A lone histidine stands among the leucines, alanines and valine of the first helix of the target, a phage head-tail joining protein domain-containing protein from Pirellulaceae. This helix and the arginine-bearing strands beside it form the site for a 70-residue helical minibinder.

Target sequence, possibly a single domain of the protein: MSLIDDALSLHADVLEGAAGEAVTYQFGDLTIAIEQAVRGQSRFDAVQSDGDVYTEVRTVDWIVRRALMIDPDTEETVEPSVGATITDVGGAVYDVIPSLNPTGWRWSDARRVSYRIHTTLRQSAS

Starting binder sequence: SSEEDFFMKEALNDTLFLIRMAKDMPPDSPERKKKMEAYKSFLEALYKNYFKVFNEENRKILEKLLKMVQ

Here is the predicted structure of the unmutated complex.
């Protein structure tokens, strides 16, 4: 095991304790109560339809241990899906979206312990 | 490895984002104080125990973060 992996494990533990939030993941009929999700941000350079690259695209990321993404009926681990939602304790809804990763997520660490789920804040209809 | 360096950079940038969020909390909030103390303690442990194995870019990011939590 590398020292960098050890540092990443320490980082994950500290951030869950200090910054973990309870959120609800929903995809179709699947609902998962996630006790600790950590907010992050990803930045992507966007290519405009005219071919110019000028503005980064930013996502709100949710760092969630794979072990917490458990279907409560089957007790199987699930991967996040584009089209799912994450709702925070305040009721704000974030849509899981494709980015440079068409799946809507990537691994957050080399040991594949955590998903990094890419979302965007759903705008209010009001 | 370059993969490990990438994930460490992402982790340090996540910490930066969280520090900025904590600084937007009310100045006298016990929650803000708890978060900032946790981030400071963690960053100091990273520096003490892992700084020598970080690449140059990640060393610079860690040093920036340490200044932000002083």
């Amino acid at each position: 095991m590398s020292l960098i992996d050890d540092a990443l494990s320490l980082h994950a533990d500290v951030l869950e304790g200090a910054a973990g939030e309870a959120v609800t993941y929903q995809f179709g009929d699947l609902t998962i109560a996630i006790e600790q999700a950590v907010r992050g941000q990803s930045r992507f350079d966007a290519v405009q339809s005219d071919g110019d690259v000028y503005t980064e695209v930013r996502t709100v990321d949710w760092i969630v241990r794979r072990a917490l993404m458990i279907d409560p009926d089957t007790e199987e681990t699930v991967e996040p899906s584009v089209g799912a939602t994450i709702t925070d304790v305040g009721g704000a809804v974030y849509d899981v979206i494709p980015s440079l990763n068409p799946t809507g997520w990537r691994w957050s660490d080399a040991r594949r312990v955590s998903y990094r789920i890419h979302t965007t804040l759903r705008q209010s209809a009001s | 490895s370059s993969e490990e360096d990438f994930f460490m950079k992402e982790a340090l940038n996540d910490t930066l984002f969280l520090i900025r969020m904590a600084k937007d909390m009310p100045p006298d909030s016990p929650e803000r104080k708890k978060k900032m103390e946790a981030y400071k303690s963690f960053l100091e442990a990273l520096y003490k125990n892992y700084f020598k194995v970080f690449n140059e870019e990640n060393r610079k990011i860690l040093e920036k973060l340490l200044k932000m939590v002083q």

All structures and outcomes here are computed by a structure prediction model, and no binding was measured.

The histidine is target H11. At the start, binder helix 1 meets it through A11 and T15, and also reaches target R106, R116 and the strand from R39 to Q41. Binder helix 2 lies along the target helix from L3 to A18. Every replacement is in the binder, and each trial is made on, and compared with, the best design so far.

Trial 1, F7→M in helix 1, leaves predicted binding about the same and is not kept. The phenylalanine lies against target L8 and the loop residues S108, D109 and A110. Methionine covers much the same patch, trading S108 for W107, while binder F6 settles against target R106. A flexible nonpolar chain appears to serve here about as well as a ring.

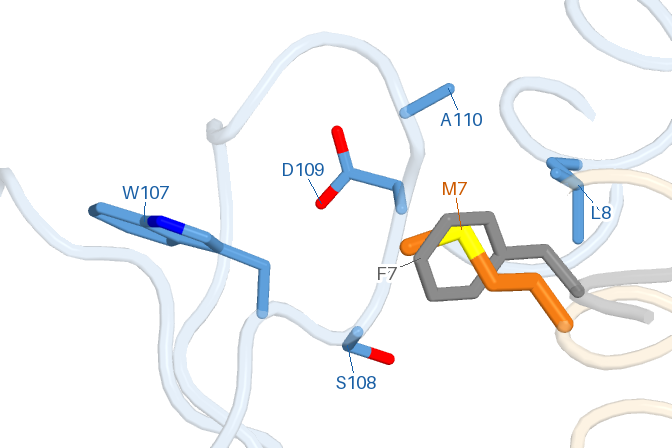
F7→M beside target L8 and W107 to A110, with the old side chain in gray, the new one in orange and target residues in blue. Only one of the repeated predictions is pictured each time, with dashes for its possible hydrogen bonds; a bond that most other predictions lack is treated as absent in the text.

In trial 2, E37→A/F51→Y has little effect on the predicted stability of the complex and is dropped. Both positions belong to helix 2, and neither makes lasting contact with the target before or after. Removing a charge and adding a hydroxyl probably matter little away from the interface.

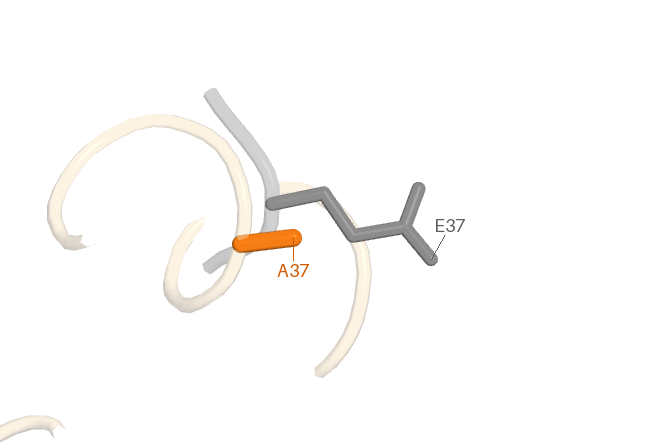
E37→A, with no target residue near enough to be drawn.

Trial 3, F6→D/K35→R, is predicted to boost binding, and both replacements are carried forward. In helix 1, F6 only grazes target R106, and the aspartate has no persistent contact. In helix 2, the lysine's hydrogen bond to the backbone of target A18 gives way to an arginine resting against A19. Exchanging a largely unused aromatic group for a charge may suit the binder's surface, but the contacts offer no clear explanation, and neither replacement can be credited alone.

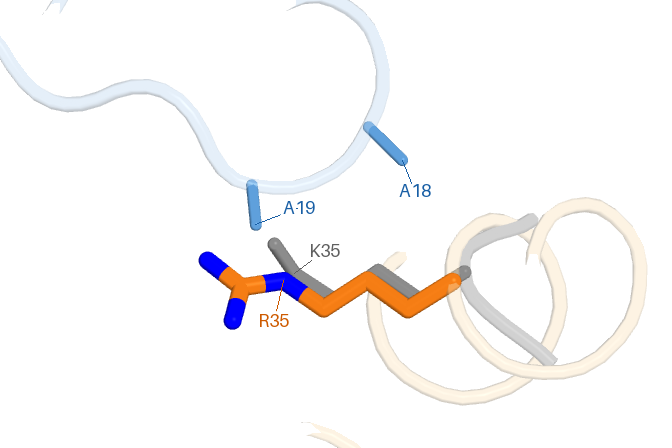
K35→R next to target A18 and A19.

With N49→K/E57→R, trial 4 is more likely to bind, by the model, and becomes the best design so far. Position 49 in helix 2 and position 57 in helix 3 stay clear of the target in both forms, although binder F54 now touches target A7. The pair makes the binder more positive, which could complement an acidic target or subtly alter how the helices sit. Either effect would be indirect, and the two replacements are not separated.

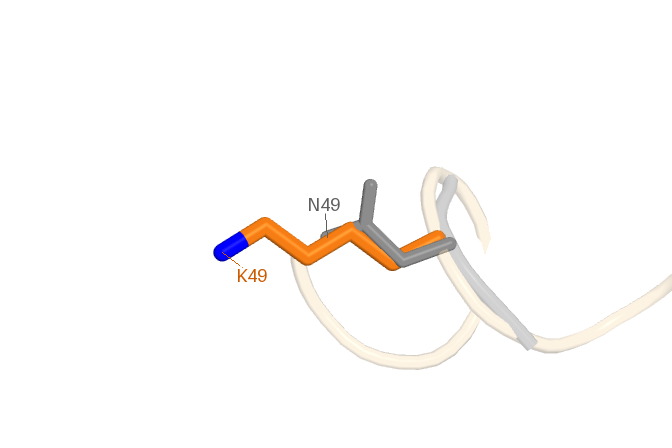
N49→K, which has no target residue close enough to show.

Trial 5 introduces E3→L/A38→I, with no appreciable change in predicted binding, so neither is retained. Near the start of helix 1, E3 brushes target R112, and leucine loses that contact. In helix 2, A38 is just within reach of target V14 and A18, and the larger isoleucine sits properly against A18. The added nonpolar contact at this edge brings no evident net gain.

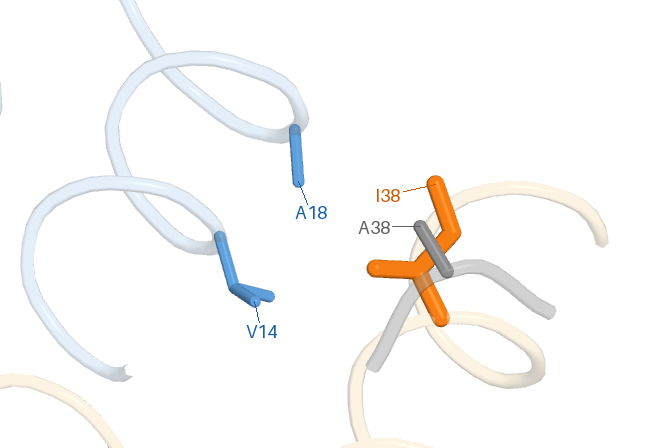
A38→I alongside target V14 and A18.

Trial 6, D5→L/L18→F, is predicted to destabilize the complex severely and is discarded. Both lie in helix 1, where binder D5 only skims target I4 but L18 fits against target L15 and A19. The model can no longer place the binder with confidence, so the new contacts are unknown. A rigid ring may crowd the space that leucine fills, although the loss of the aspartate could also contribute.

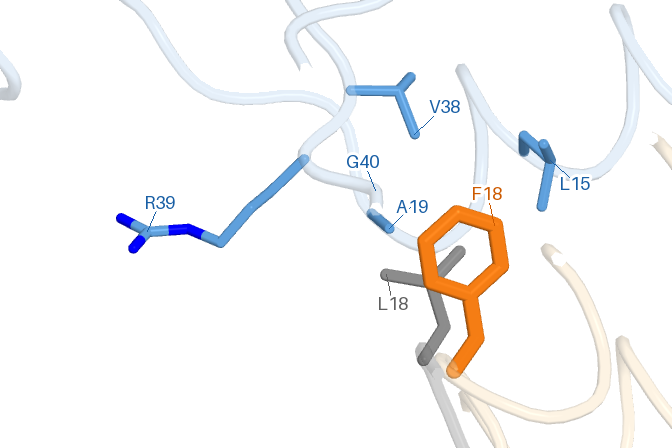
L18→F among target L15, A19, V38, R39 and G40.

E10→Y/Y39→P, in trial 7, makes the design far less likely to bind, by the model, and is also rejected. Beforehand, E10 in helix 1 forms salt bridges with target R106 and R116, and Y39 in helix 2 leans on target L15. Afterward, no reliable binding arrangement emerges. Tyrosine cannot form salt bridges, and proline lacks the backbone amide hydrogen that a helix needs. A distorted helix 2 is a plausible cause, but the pair does not isolate it.

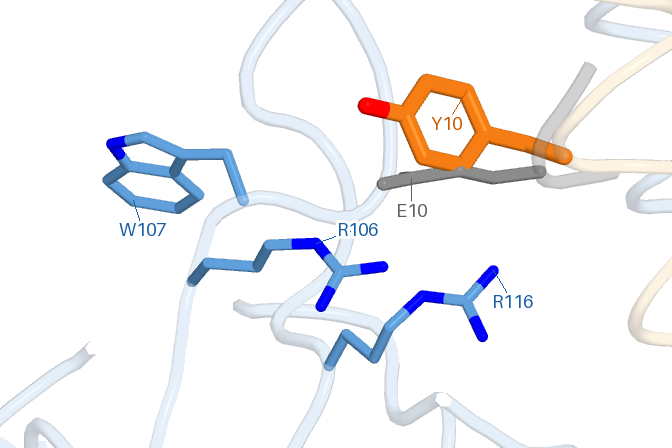
E10→Y near target R106, W107 and R116.

In trial 8, F42→L is predicted to boost binding greatly and joins the best design so far. This helix 2 position faces target L10, H11 and V14. Leucine keeps those partners and adds L15, while binder D14, on helix 1, gains a hydrogen bond to the backbone of target Q41. As the only replacement, it accounts for the gain. The likely reason is that a smaller aliphatic side chain nests against the target helix better than a flat ring, letting the rest of the binder seat more closely.

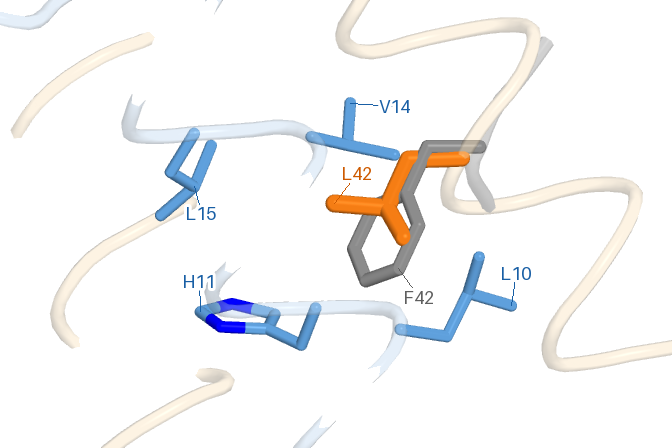
F42→L against target L10, H11, V14 and L15.

The predicted stability of the complex hardly moves in trial 9, F7→Y/E10→G, and this helix 1 pair is set aside. Tyrosine keeps the phenylalanine's contacts with target L8 and W107 to A110. Glycine gives up the salt bridges to target R106 and R116, leaving a hydrogen bond from its backbone to R116. These bridges therefore seem dispensable, at least alongside Y7, which suggests that their loss alone does not explain trial 7.

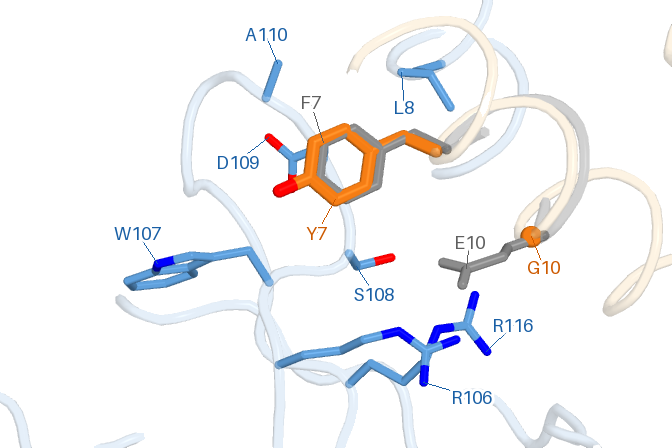
F7→Y/E10→G with target L8, R106 to A110, and R116.

Trial 10, L42→F/V53→Y in helix 2, is predicted to diminish binding sharply and is not adopted. The restored phenylalanine touches target L10, H11 and V14 but not L15. Tyrosine meets target L3, as valine does. Binder F54 shifts from target A7 to I4, and binder E4 comes against target D5, a like charge. Given trial 8, the ring at position 42 is the likely main cause, though the bulk of Y53 may add to it.

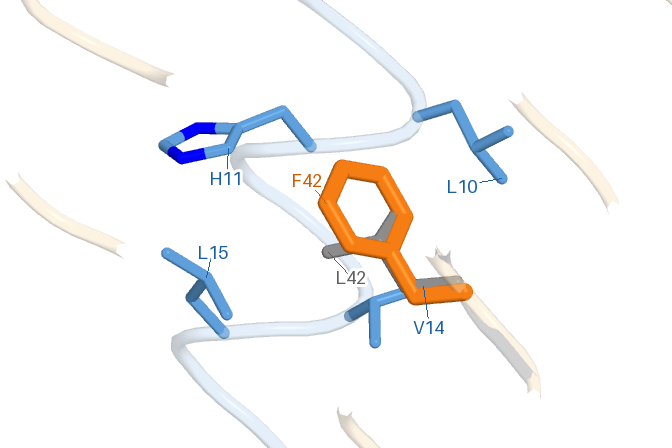
L42→F facing target L10, H11, V14 and L15.

After Y50→H/V53→A in trial 11, the design is about as likely to bind as before, by the model, and the pair is not kept. Toward the end of helix 2, Y50 covers target L3, D6 and A7, and histidine retains L3 and A7. Alanine still reaches target L3. Binder M8 picks up target A7 and binder F54 picks up I4, so small adjustments by other residues may offset the smaller side chains.

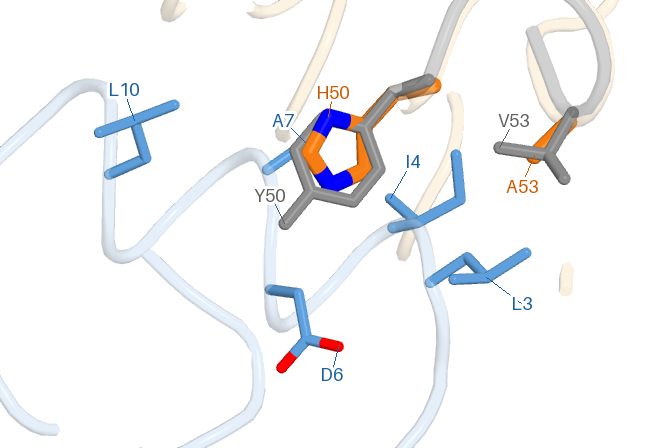
Y50→H/V53→A beside target L3, I4, D6, A7 and L10.

Trial 12 makes E10→D/F17→M in helix 1; predicted binding holds level, and the best design so far stands. The shorter aspartate keeps the salt bridge to target R106 but merely touches R116. Methionine lies over target R39, G40 and Q41 as phenylalanine does, and binder N13 gains a backbone hydrogen bond with Q41. With glycine at its center, this stretch of strand probably offers an open surface that accepts different shapes.

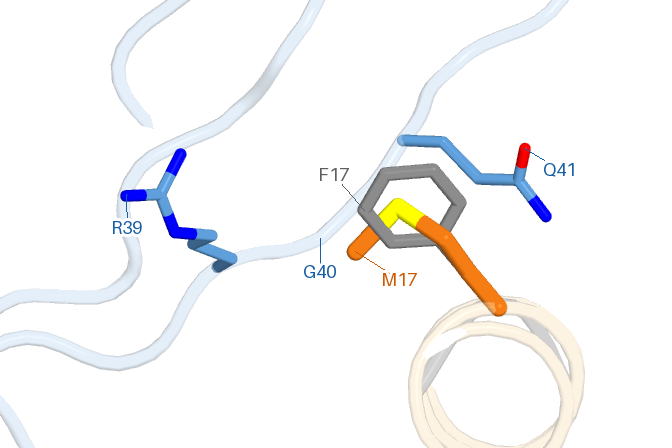
F17→M over target R39, G40 and Q41.

E3→D, in trial 13, is predicted neither to stabilize nor to destabilize the complex and is left out. In the best design so far, this glutamate at the start of helix 1 has only a glancing contact with target A110. Aspartate keeps the charge and loses the contact, consistent with a position that mostly faces solvent.

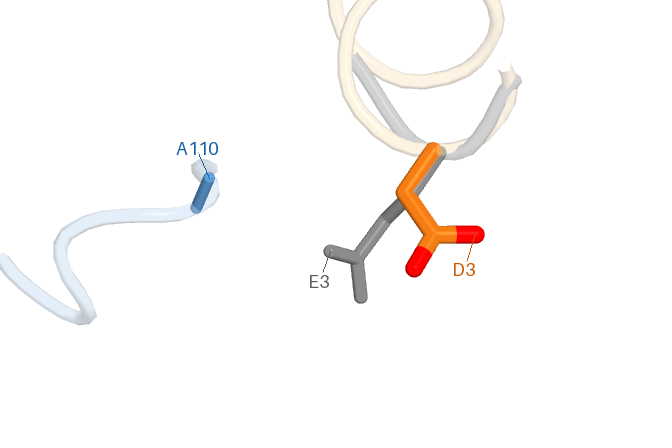
E3→D near target A110.

Trial 14, F17→Y, makes no real difference to predicted binding and is not carried forward. From helix 1, tyrosine covers the same target residues as phenylalanine: R39, G40 and Q41. The added hydroxyl seems to be accommodated without finding a useful partner.

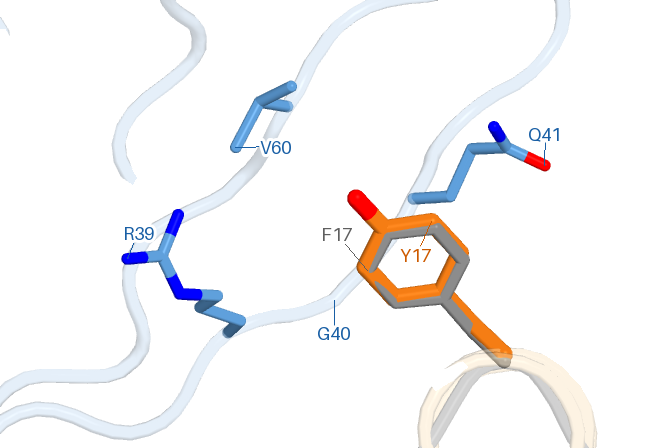
F17→Y with target R39, G40, Q41 and V60.

In trial 15, V53→A alone leaves the design about equally likely to bind, by the model, and valine stays. Both side chains touch target L3 from the end of helix 2, and with alanine, binder F54 again reaches target I4. The valine's extra methyl groups appear to contribute little, in agreement with trial 11.

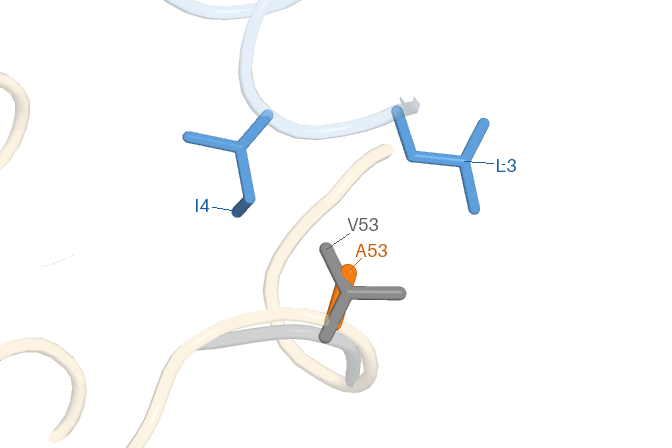
V53→A next to target L3 and I4.

For trial 16, F17→Q/E31→L, the complex is predicted to be about as stable as before, and the pair is dropped. Glutamine in helix 1 keeps target Q41 but lets go of R39 and G40. In helix 2, the faint contact of E31 with target A18 disappears with leucine. Binder D14 loses its hydrogen bond to the Q41 backbone, and binder R35 moves from target A19 to a hydrogen bond with the A18 backbone. Neither broad coverage of the strand nor that D14 bond seems essential.

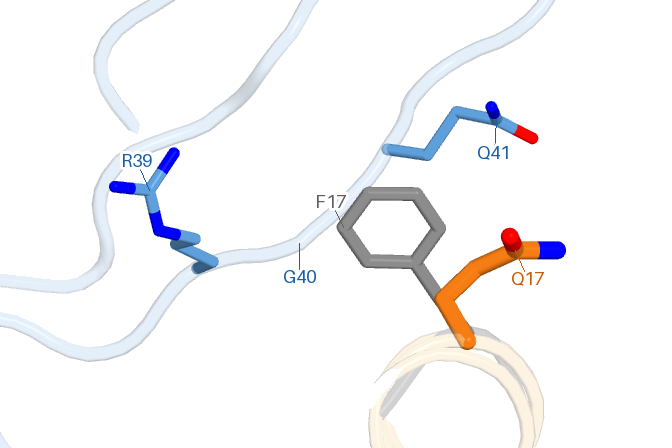
F17→Q beside target R39, G40 and Q41.

Trial 17, F17→L/L42→I, neither boosts nor diminishes predicted binding to any clear degree and is not retained. Leucine in helix 1 still spans target R39 to Q41. Isoleucine in helix 2 keeps target L10, H11 and V14 but misses L15. Binder Y39 also loses L15, and F54 loses target A7, while binder M8 gains A7 and N13 gains a backbone hydrogen bond with target Q41. Isoleucine thus has the same partners as phenylalanine without its apparent penalty, pointing to size and shape at position 42 more than to the L15 contact.

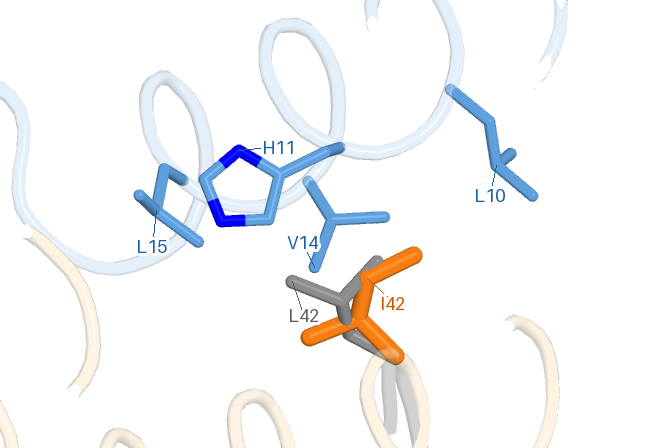
L42→I against target L10, H11, V14 and L15.

With E10→D on its own, trial 18 shows essentially unchanged predicted binding, and glutamate remains. The glutamate in helix 1 pairs with both target R106 and R116, whereas the shorter aspartate pairs only with R106. The loss may be cheap because exposed salt bridges are often weak, and binder D14 also engages R116.

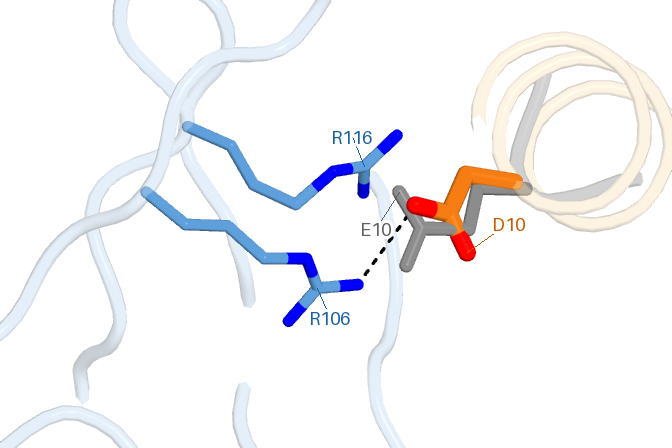
E10→D near target R106 and R116.

Trial 19 combines E10→D/R35→I, which has no clear effect on the predicted stability of the complex and is not adopted. Aspartate in helix 1 again bridges only to target R106. In helix 2, arginine's contact with target A19 is exchanged for a slight touch of isoleucine on A18. Since E10→D is neutral alone, position 35 seems to need neither its charge nor its contact with A19.

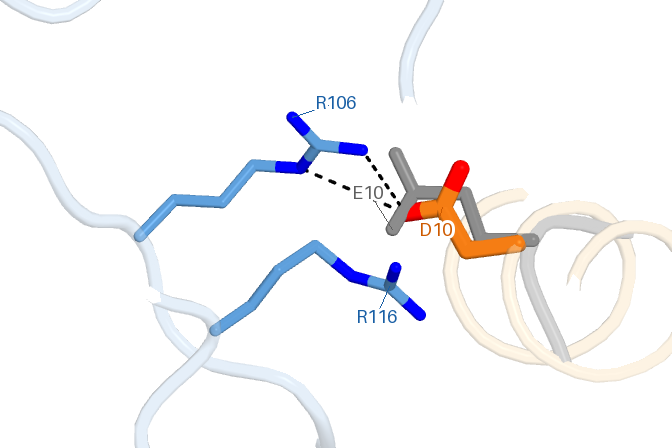
E10→D shown with target R106 and R116.

The best design overall is that of trial 8, carrying F6→D/K35→R/F42→L/N49→K/E57→R. By the model, it is far more likely to bind than the starting design, and its interface is predicted with confidence.

Final binder sequence: SSEEDDFMKEALNDTLFLIRMAKDMPPDSPERKKRMEAYKSLLEALYKKYFKVFNERNRKILEKLLKMVQ

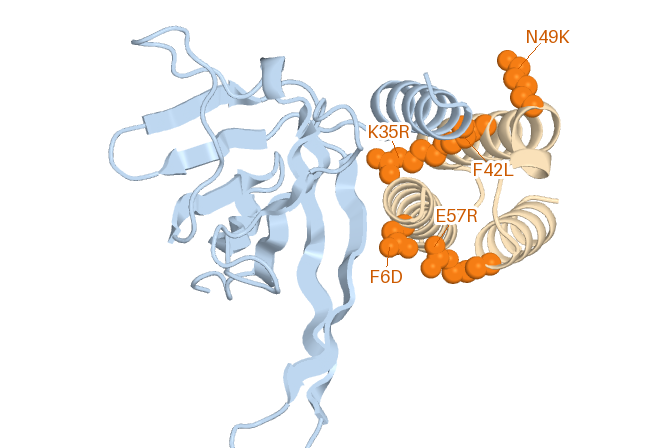
The whole final complex, with the target in pale blue, the binder in pale orange and side chains that differ from the start as orange spheres.

Against this target, the predictions favor a close, mostly nonpolar fit along its first helix. The clearest preference is at binder position 42, facing target L10, H11, V14 and L15, which calls for a medium aliphatic side chain: leucine, or apparently isoleucine, in place of phenylalanine. Around it, binder A11 and T15 hydrogen-bond to target H11, M8 meets L8, and L46 meets A7, though these positions are never varied. Binder L18 and Y39, both against target L15, are best preserved, since pairs containing L18→F or Y39→P are predicted to diminish binding severely.

The margins are more forgiving. Position 7 accepts phenylalanine, tyrosine or methionine against target L8 and the nearby loop, and position 17 takes aromatic, aliphatic or polar side chains over the strand. Binder E10 and D14 complement the target's arginines, but position 10 can be shortened, and positions 50 and 53 also tolerate smaller residues. The predictions further favor the charged pairs D6/R35 and K49/R57, for reasons the contacts leave open. The main thing to avoid is phenylalanine at position 42 and, less certainly, added bulk at 18 or 53, tyrosine at 10, leucine at 5 and proline within helix 2.